User: How does an antibody grip a stretch of strands where acidic and basic side chains lie among exposed hydrophobic ones? The target is a bacterial DUF3224 domain-containing protein.

Target sequence: MNAKGTFTIEFRPEPPLDQADGITLARMSGDKRFSGPLEAESAVHMLSARASEHDSAAYVAIERVVGTLGGKRGSFVLVHRGVSDRGQLALTVAVVPDSGTGALRGLSGEMAIAIEDGAHHYDFEYSLPS

Starting Fv: VH: EVQLVESGGGLVQPGGSLRLSCAASGFTISHFVMHWVRQAPGKGLEWVGWISPSKGETDYADSVKGRFTISADTSKNTAYLQMNSLRAEDTAVYYCARLEDTGAYWGQGTLVTVSS VL: DIQMTQSPSSLSASVGDRVTITCRASQDVMDILAWYQQKPGKAPKLLIYSASKLQSGVPSRFSGSGSGTDFTLTISSLQPEDFATYYCQQALYMNKTFGQGTKVEIK

Computed backbone of the complex, before any changes:
């Protein structure tokens, strides 16, 4: 099954956890609002590393998404793993196993995200038990 | 088709009060953070404050903190800027806006003049 | 609040000139920085988001670069319609602060 739509994010940066030798480690949270077949809100919690000299970075994130997916109400957790190697981004965003609740129990899937024409887009490929 | 329309600007004496409205269409205001930005005649853009209607949170620039209050009525899809204890330096065109990391939407602005 | 400092405050240039405007943030804003164009009597118009991404419908003569605290807007060949004031704005923090502006006048 597929759901495509947009989201907004409002970042809540924190002071760096560590900053030395051109490397910054930081925590950041954000408030997200999803629109479209996924109509939901989440709080995302991120941990990142940036190497400023070469535009390289990594982040991990966890977010609990609460709302409706294809008309089914519940919640689930997404886990992000992103690595940018001098601007070359490799990103996975996937449903944490067994994190679905309510009508979303048994949810599995992967989400692609991209910025297009000034908006954050999601493309969510997912499955629910029959 | 996102539209923001400010209203309520006008002439007011120092120490007076005024309430601005920002009527939104093409989106649901409770899903977004709304901003107020002002621009004094011949001057630059100054961020004034934001409201997150869904979280019930606000914050303000130091220059207006304690005097201005941002609110929203989600049933009318409208944000408000209540301005109290107005000073001459508050004279500006006031914009409401969505100011996101990847995009922005602005109203046309409404002029507030604080003068004796 | 994050202070955004633009340079220069104003400049005069001829049609066809390369124009460079700089912006410095008082602390790291990553690449989450926007550039706006504003003409007299109009609301600001977004040109660049995420430091270097061109907004749809904006001519390719506009470009942005930088990350962290130092950012640049470049107009590669100034056109008559580019007479305007330009603002940077950090969009990382919710308190979306602006630079003081750079007025570009055409000789």

Model: It has to cover the hydrophobic groups while finding partners for the charges it shields from water. Every structure and binding verdict here comes from computation, not measurement. Numbering is sequential along each chain. Residues marked HC (heavy chain) or LC (light chain) are the binder's, and all others are the target's. Each trial builds on the incumbent, the best design so far.

User: The first trial pairs HC F32N with HC G103P. HC Phe32 rests on Thr8, and HC Gly103 grazes Gly118. What is the predicted consequence?

Model: Decline, and a large one. No reliable complex emerges. Losing the ring or stiffening CDR-H3 with proline could each be responsible.

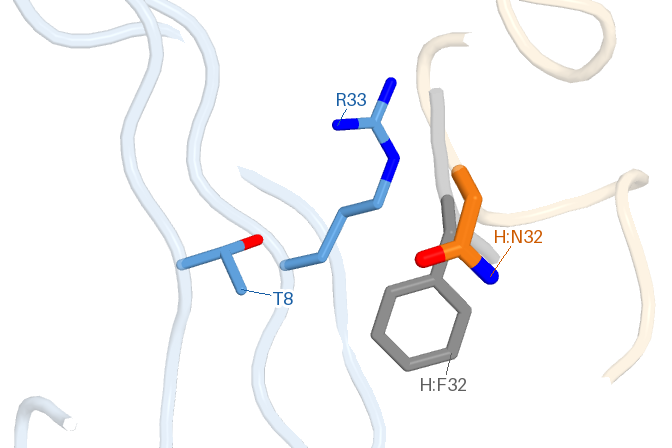
HC F32N beside target Thr8 and Arg33, with the old side chain gray, the new one orange and target residues blue. Dashes in these pictures mark polar contacts in a single prediction; some don't hold up in repeat predictions, and the text doesn't count them.

User: HC Val33 lies against Glu10, while HC Arg98 has no lasting target contact. Do HC V33A and HC R98N strengthen binding?

Model: No, predicted binding gets far weaker. HC Ala33 hardly reaches Glu10, and contacts with Phe11 and Pro13 slip despite gains elsewhere. HC Asn98 touches no target residue steadily, though the arginine may have supported CDR-H3.

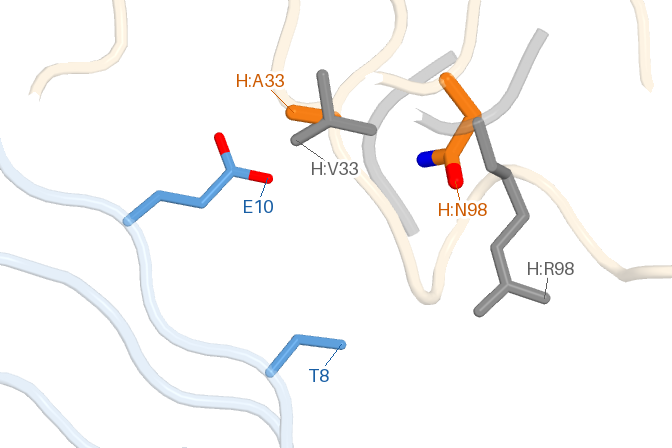
HC V33A and HC R98N with target Thr8 and Glu10.

User: HC Lys55 leans on Asp31, and LC Asp28 forms a salt bridge with Arg50. Do HC K55R and LC D28H hold the target more firmly?

Model: No, less firmly in the model. HC Arg55 bridges to Asp31 but approaches the like charge of Arg12. LC His28 meets Pro16 and gives up the Arg50 bridge. Either cost might outweigh the gains.

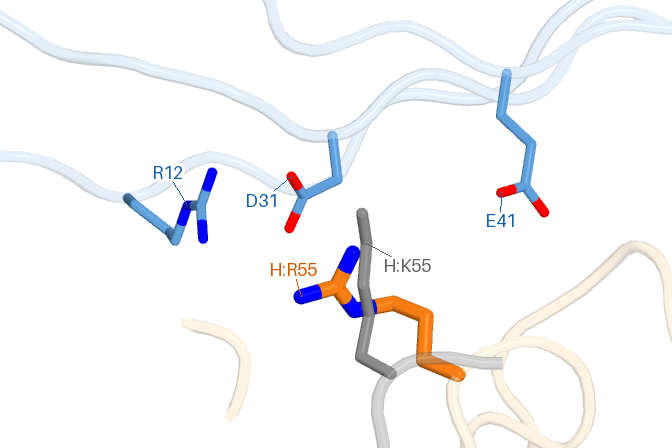
HC K55R among target Arg12, Asp31 and Glu41.

User: LC Ser56 just brushes Asp117. Is binding impaired by LC S56D?

Model: No, it is predicted to be preserved. The new carboxylate sits near Asp117, but water probably softens the repulsion at this edge.

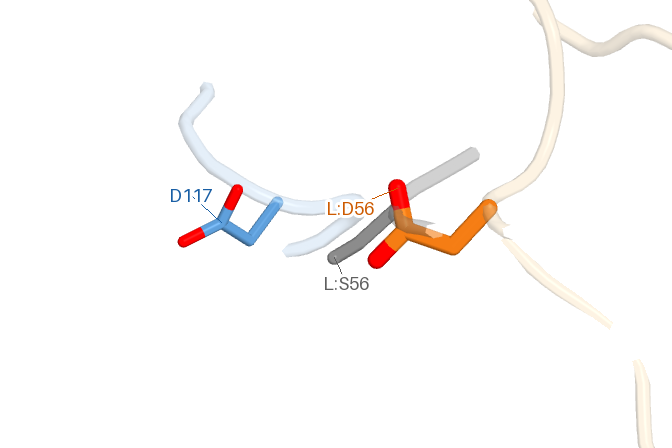
LC S56D and target Asp117.

User: Does LC S56E, at that same serine by Asp117, bind more tightly than the incumbent?

Model: No, computed binding is essentially unchanged. LC Glu56 finds no steady partner, and packing around Phe11 and Pro13 rearranges with no net effect. The starting design remains the incumbent.

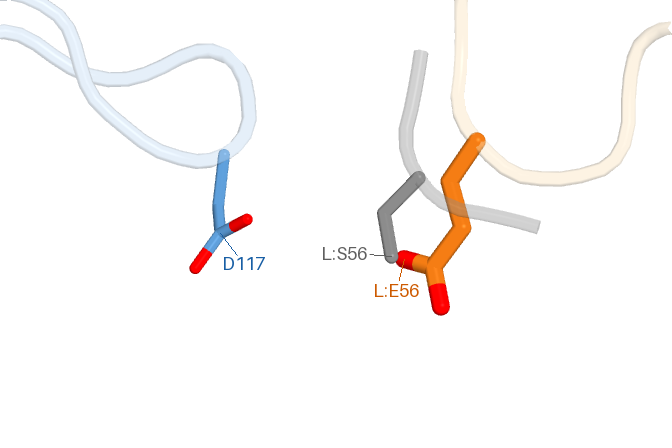
LC S56E and target Asp117.

User: LC Tyr93 sits against Pro13. What verdict describes the prediction for LC Y93I?

Model: Decline. LC Ile93 still touches Pro13, so the contacts alone don't explain it. A flat aromatic face may suit the proline ring better than a branched chain does.

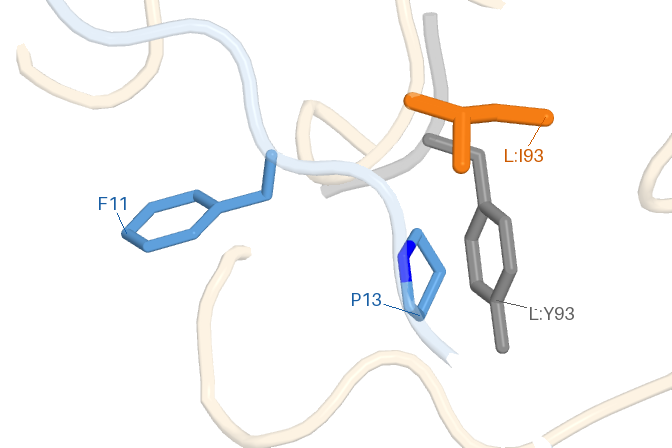
LC Y93I with target Phe11 and Pro13.

User: HC Lys55 contacts Asp31, HC Asp101 and LC Ile32 both contact Phe11, and HC Asp101 also hydrogen-bonds to His120. Do HC K55R, HC D101P and LC I32L strengthen binding?

Model: No, it is expected to weaken. HC Arg55 again bridges to Asp31 close to Arg12. HC Pro101 and LC Leu32 let go of Phe11, and both the His120 bond and the salt bridge from LC Lys96 to Glu10 disappear. New CDR-L3 contacts with Phe11 apparently cannot compensate.

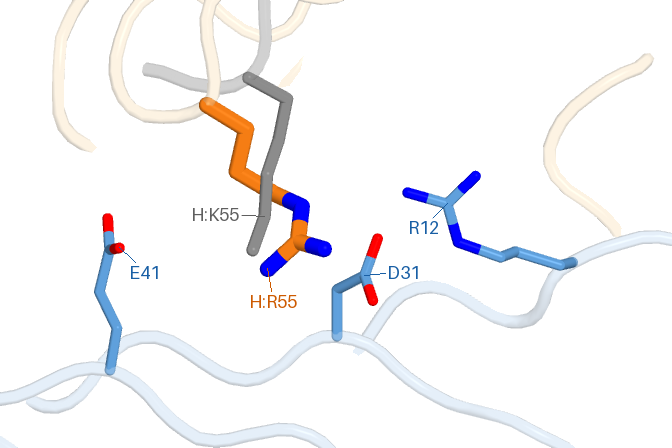
HC K55R with target Arg12, Asp31 and Glu41.

User: LC I32W enlarges the isoleucine that meets Phe11. Is the target held more firmly?

Model: No, about as firmly, by prediction. The indole covers Ile9 as well as Phe11, but HC Asp101 loses Phe11 and LC Leu92 loses Pro13. Gains and losses seem to cancel, and the incumbent stays.

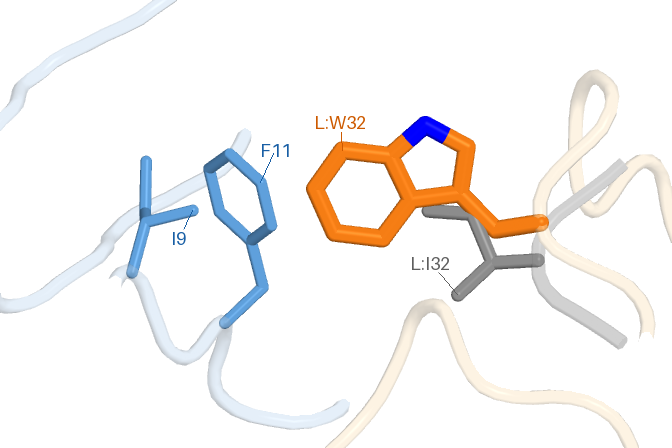
LC I32W with target Ile9 and Phe11.

User: HC Ser54 skims Glu41, HC Glu100 skims Thr8 and Glu10, and LC Lys96 pairs with Glu10. Is binding impaired by HC S54R, HC E100D and LC K96R?

Model: Not at all; predicted binding is enhanced, and all three carry forward. HC Arg54 reaches Glu41 to form a salt bridge, though it also lies against the like-charged Arg33. LC Arg96 keeps the Glu10 bridge, and the shorter HC Asp100 makes no steady contact. The added ion pair is a plausible cause, but no replacement is tested alone.

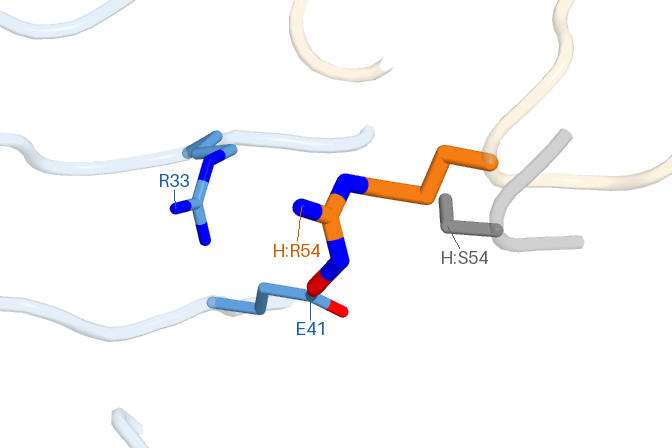
HC S54R with target Arg33 and Glu41.

User: HC Ser52 has no regular contact with the target. Does HC S52F bind more tightly?

Model: Yes, it is modelled as tighter and becomes the incumbent. The ring settles against Asp31, and HC Arg54 is no longer close to the charge of Arg33. Phenylalanine probably fills space that serine leaves empty.

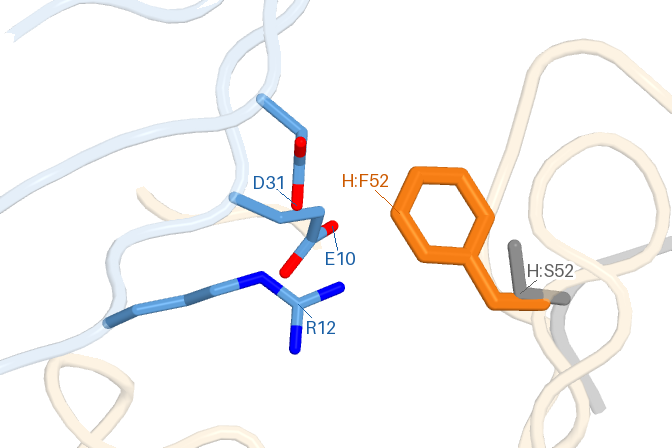
HC S52F with target Glu10, Arg12 and Asp31.

User: HC Phe52 now touches Asp31, HC Asp101 holds Phe11 and His120, and LC Tyr93 meets Pro13. What is predicted for HC F52V, HC D101Q and LC Y93F?

Model: Decline, a steep one. HC Val52 falls short of Asp31, HC Gln101 trades its partners for Ile9, and HC Arg54 nears Arg33 again. LC Phe93 spreads over Phe11, Arg12, Pro13 and Met28, which seemingly cannot offset those losses.

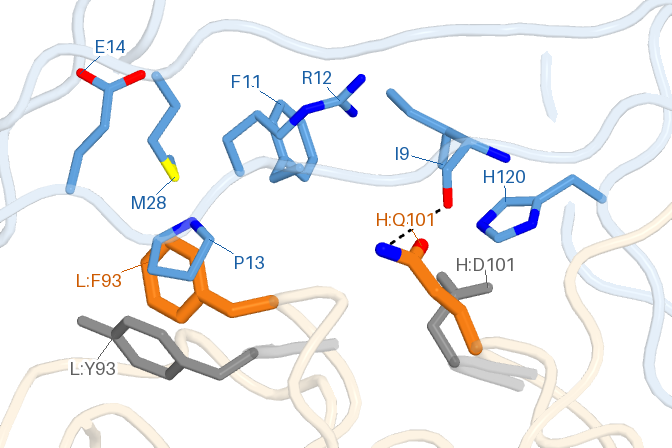
HC D101Q and LC Y93F with target Ile9, Phe11, Arg12, Pro13, Glu14, Met28 and His120.

User: HC Phe32 contacts Thr8, LC Ile32 contacts Phe11, and LC Arg96 bridges to Glu10. Do HC F32Y, LC I32W and LC R96L strengthen binding?

Model: No, the prediction is much weaker, with no trustworthy placement of the antibody. The tryptophan is tolerated alone in an earlier design, so suspicion falls on the added hydroxyl or on leucine, which cannot pair with Glu10.

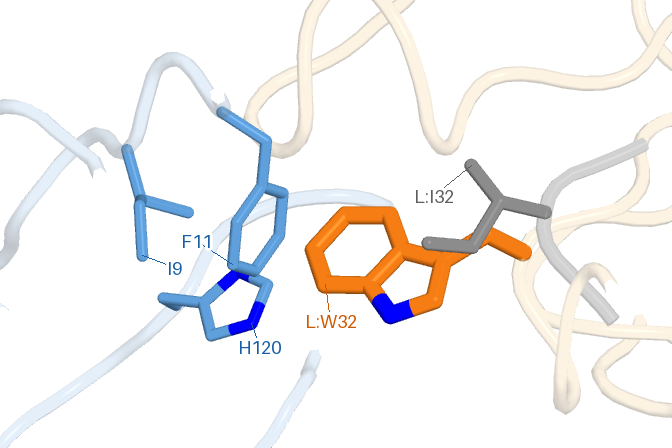
LC I32W with target Ile9, Phe11 and His120.

User: HC Thr102 nestles against Ile115, Gly118 and His120, hydrogen-bonding to the Gly118 backbone. LC Lys53 grazes Ile115, and LC Met94 grazes Glu10, Phe11 and Arg12. Do HC T102S, LC K53I and LC M94K give a firmer hold?

Model: No, the computed hold is looser. Lacking the methyl group, HC Ser102 only skims its neighbors and loses the hydrogen bond. LC Ile53 finds no partner, and LC Lys94 brings positive charge near Arg12. Poorer fit and repulsion may both contribute.

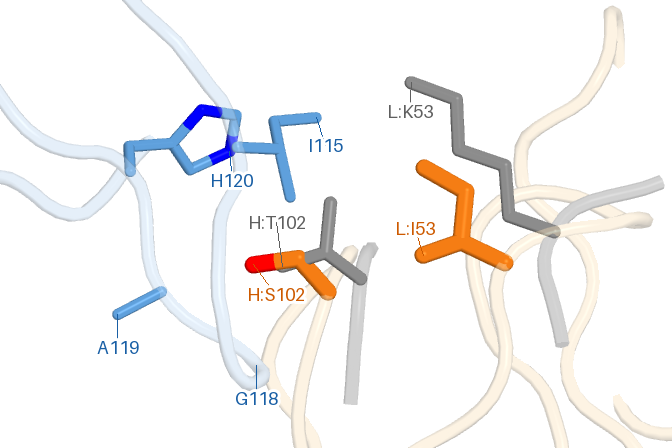
HC T102S and LC K53I with target Ile115, Gly118, Ala119 and His120.

User: HC Gly103 lightly touches Gly118, and HC Ala104 has no stable target contact. Is binding impaired by HC G103D and HC A104G?

Model: No, it is predicted to improve, and both join the incumbent. HC Asp103 still only brushes Gly118 and HC Gly104 stays clear, so the contacts offer no explanation. Moving the glycine along may favor a useful CDR-H3 shape.

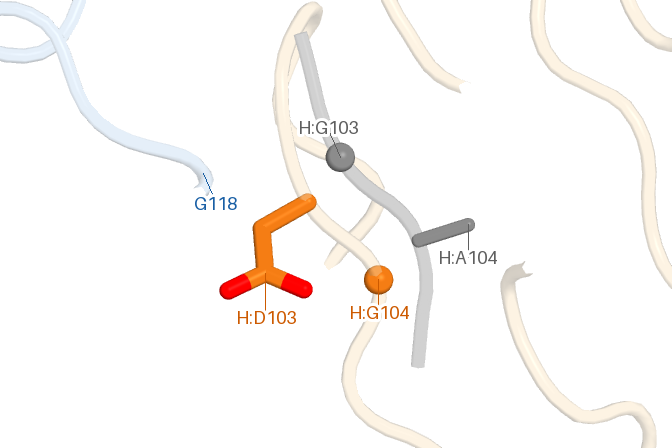
HC G103D and HC A104G with target Gly118.

User: HC Arg54 pairs with Glu41, and HC Asp103 brushes Gly118. LC Tyr49, in the framework, covers Ile115 and Gly118 and hydrogen-bonds to the backbone of Asp117 and Gly118. Do HC R54K, HC D103Y and LC Y49D bind more tightly?

Model: No; modelled binding is far weaker, and the arrangement of the complex is uncertain. Swapping the tyrosine for a short acid beside an acidic turn looks costly, though the other replacements may share the blame.

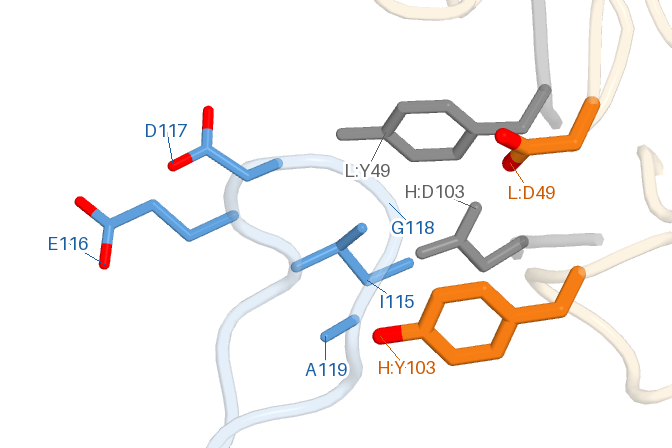
LC Y49D and HC D103Y with target Ile115, Glu116, Asp117, Gly118 and Ala119.

User: HC Phe32 lies on Thr8 and Arg33, HC Val33 on Glu10, and HC Asp101 on Phe11 and His120. What verdict fits the prediction for HC F32I, HC V33I and HC D101P?

Model: Decline, again large, with no dependable binding geometry. Reshaping CDR-H1 while removing the partner of His120 may disturb too much at once.

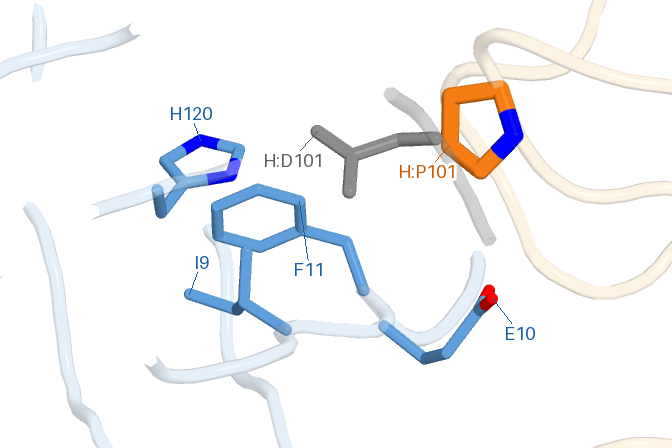
HC D101P with target Ile9, Glu10, Phe11 and His120.

User: HC Phe32 and HC Asp101 have those same partners, and HC Phe52 meets Asp31. Do HC F32Y, HC F52W and HC D101P strengthen binding?

Model: No, predicted binding drops sharply. HC Trp52 reaches Glu10 as well as Asp31, but HC Tyr32 keeps only Thr8, and HC Pro101 touches Glu10 and Phe11 while abandoning His120. Packing on Ile115 and the hydrogen bond from HC His31 to Glu41 also go, suggesting a wider loss of fit.

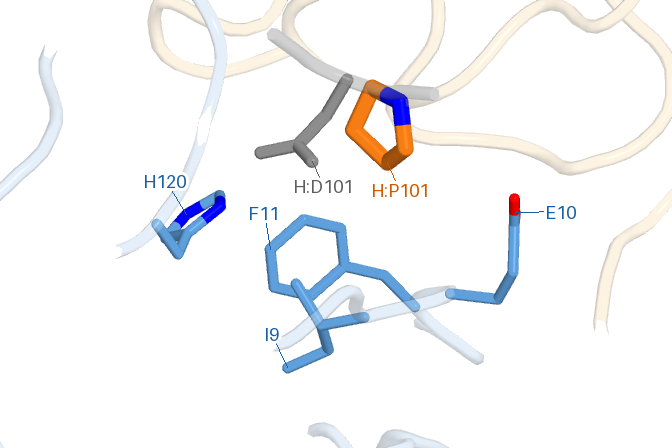
HC D101P with target Ile9, Glu10, Phe11 and His120.

User: Which design is best overall?

Model: The incumbent, carrying HC S52F, S54R, E100D, G103D and A104G with LC K96R. It is predicted to bind far better than the start, with a confidently modelled interface.

Final sequence: VH: EVQLVESGGGLVQPGGSLRLSCAASGFTISHFVMHWVRQAPGKGLEWVGWIFPRKGETDYADSVKGRFTISADTSKNTAYLQMNSLRAEDTAVYYCARLDDTDGYWGQGTLVTVSS VL: DIQMTQSPSSLSASVGDRVTITCRASQDVMDILAWYQQKPGKAPKLLIYSASKLQSGVPSRFSGSGSGTDFTLTISSLQPEDFATYYCQQALYMNRTFGQGTKVEIK

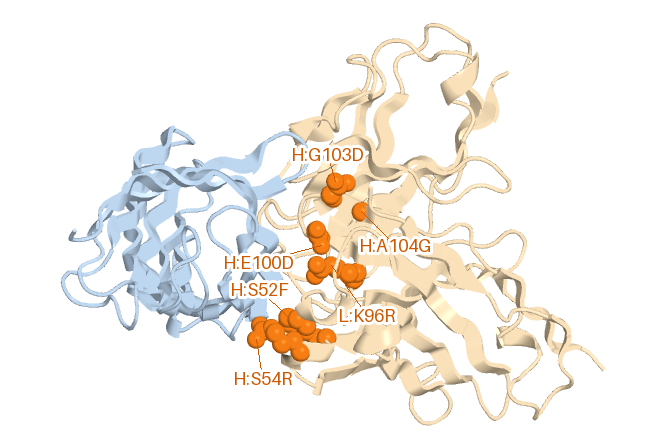
The final complex, with the target pale blue, the binder pale orange and side chains that differ from the start as orange spheres.

User: What does this target want from a binder?

Model: The predictions favor complementary charges: HC Arg54 for Glu41, HC Lys55 for Asp31, HC Glu57 for Arg12, LC Asp28 for Arg50 and LC Arg96 for Glu10. They favor rings at HC Phe52 against Asp31 and LC Tyr93 against Pro13, the two positions where single replacements shift the outcome. HC Phe32 and HC Val33 cover Thr8 and Glu10, while LC Ile32 and LC Leu92 cover Phe11. HC Asp101 hydrogen-bonds to His120, and HC Thr102 and LC Tyr49 combine packing on Ile115 with hydrogen bonds to the turn at Gly118. HC Asp103 and HC Gly104 are favored as a pair, while LC position 56 accepts either acid.

The predictions discourage proline in CDR-H3, added positive charge near Arg12, and replacing HC Phe32 or HC Asp101. Those warnings come from combined replacements, so the cost of each alone remains uncertain.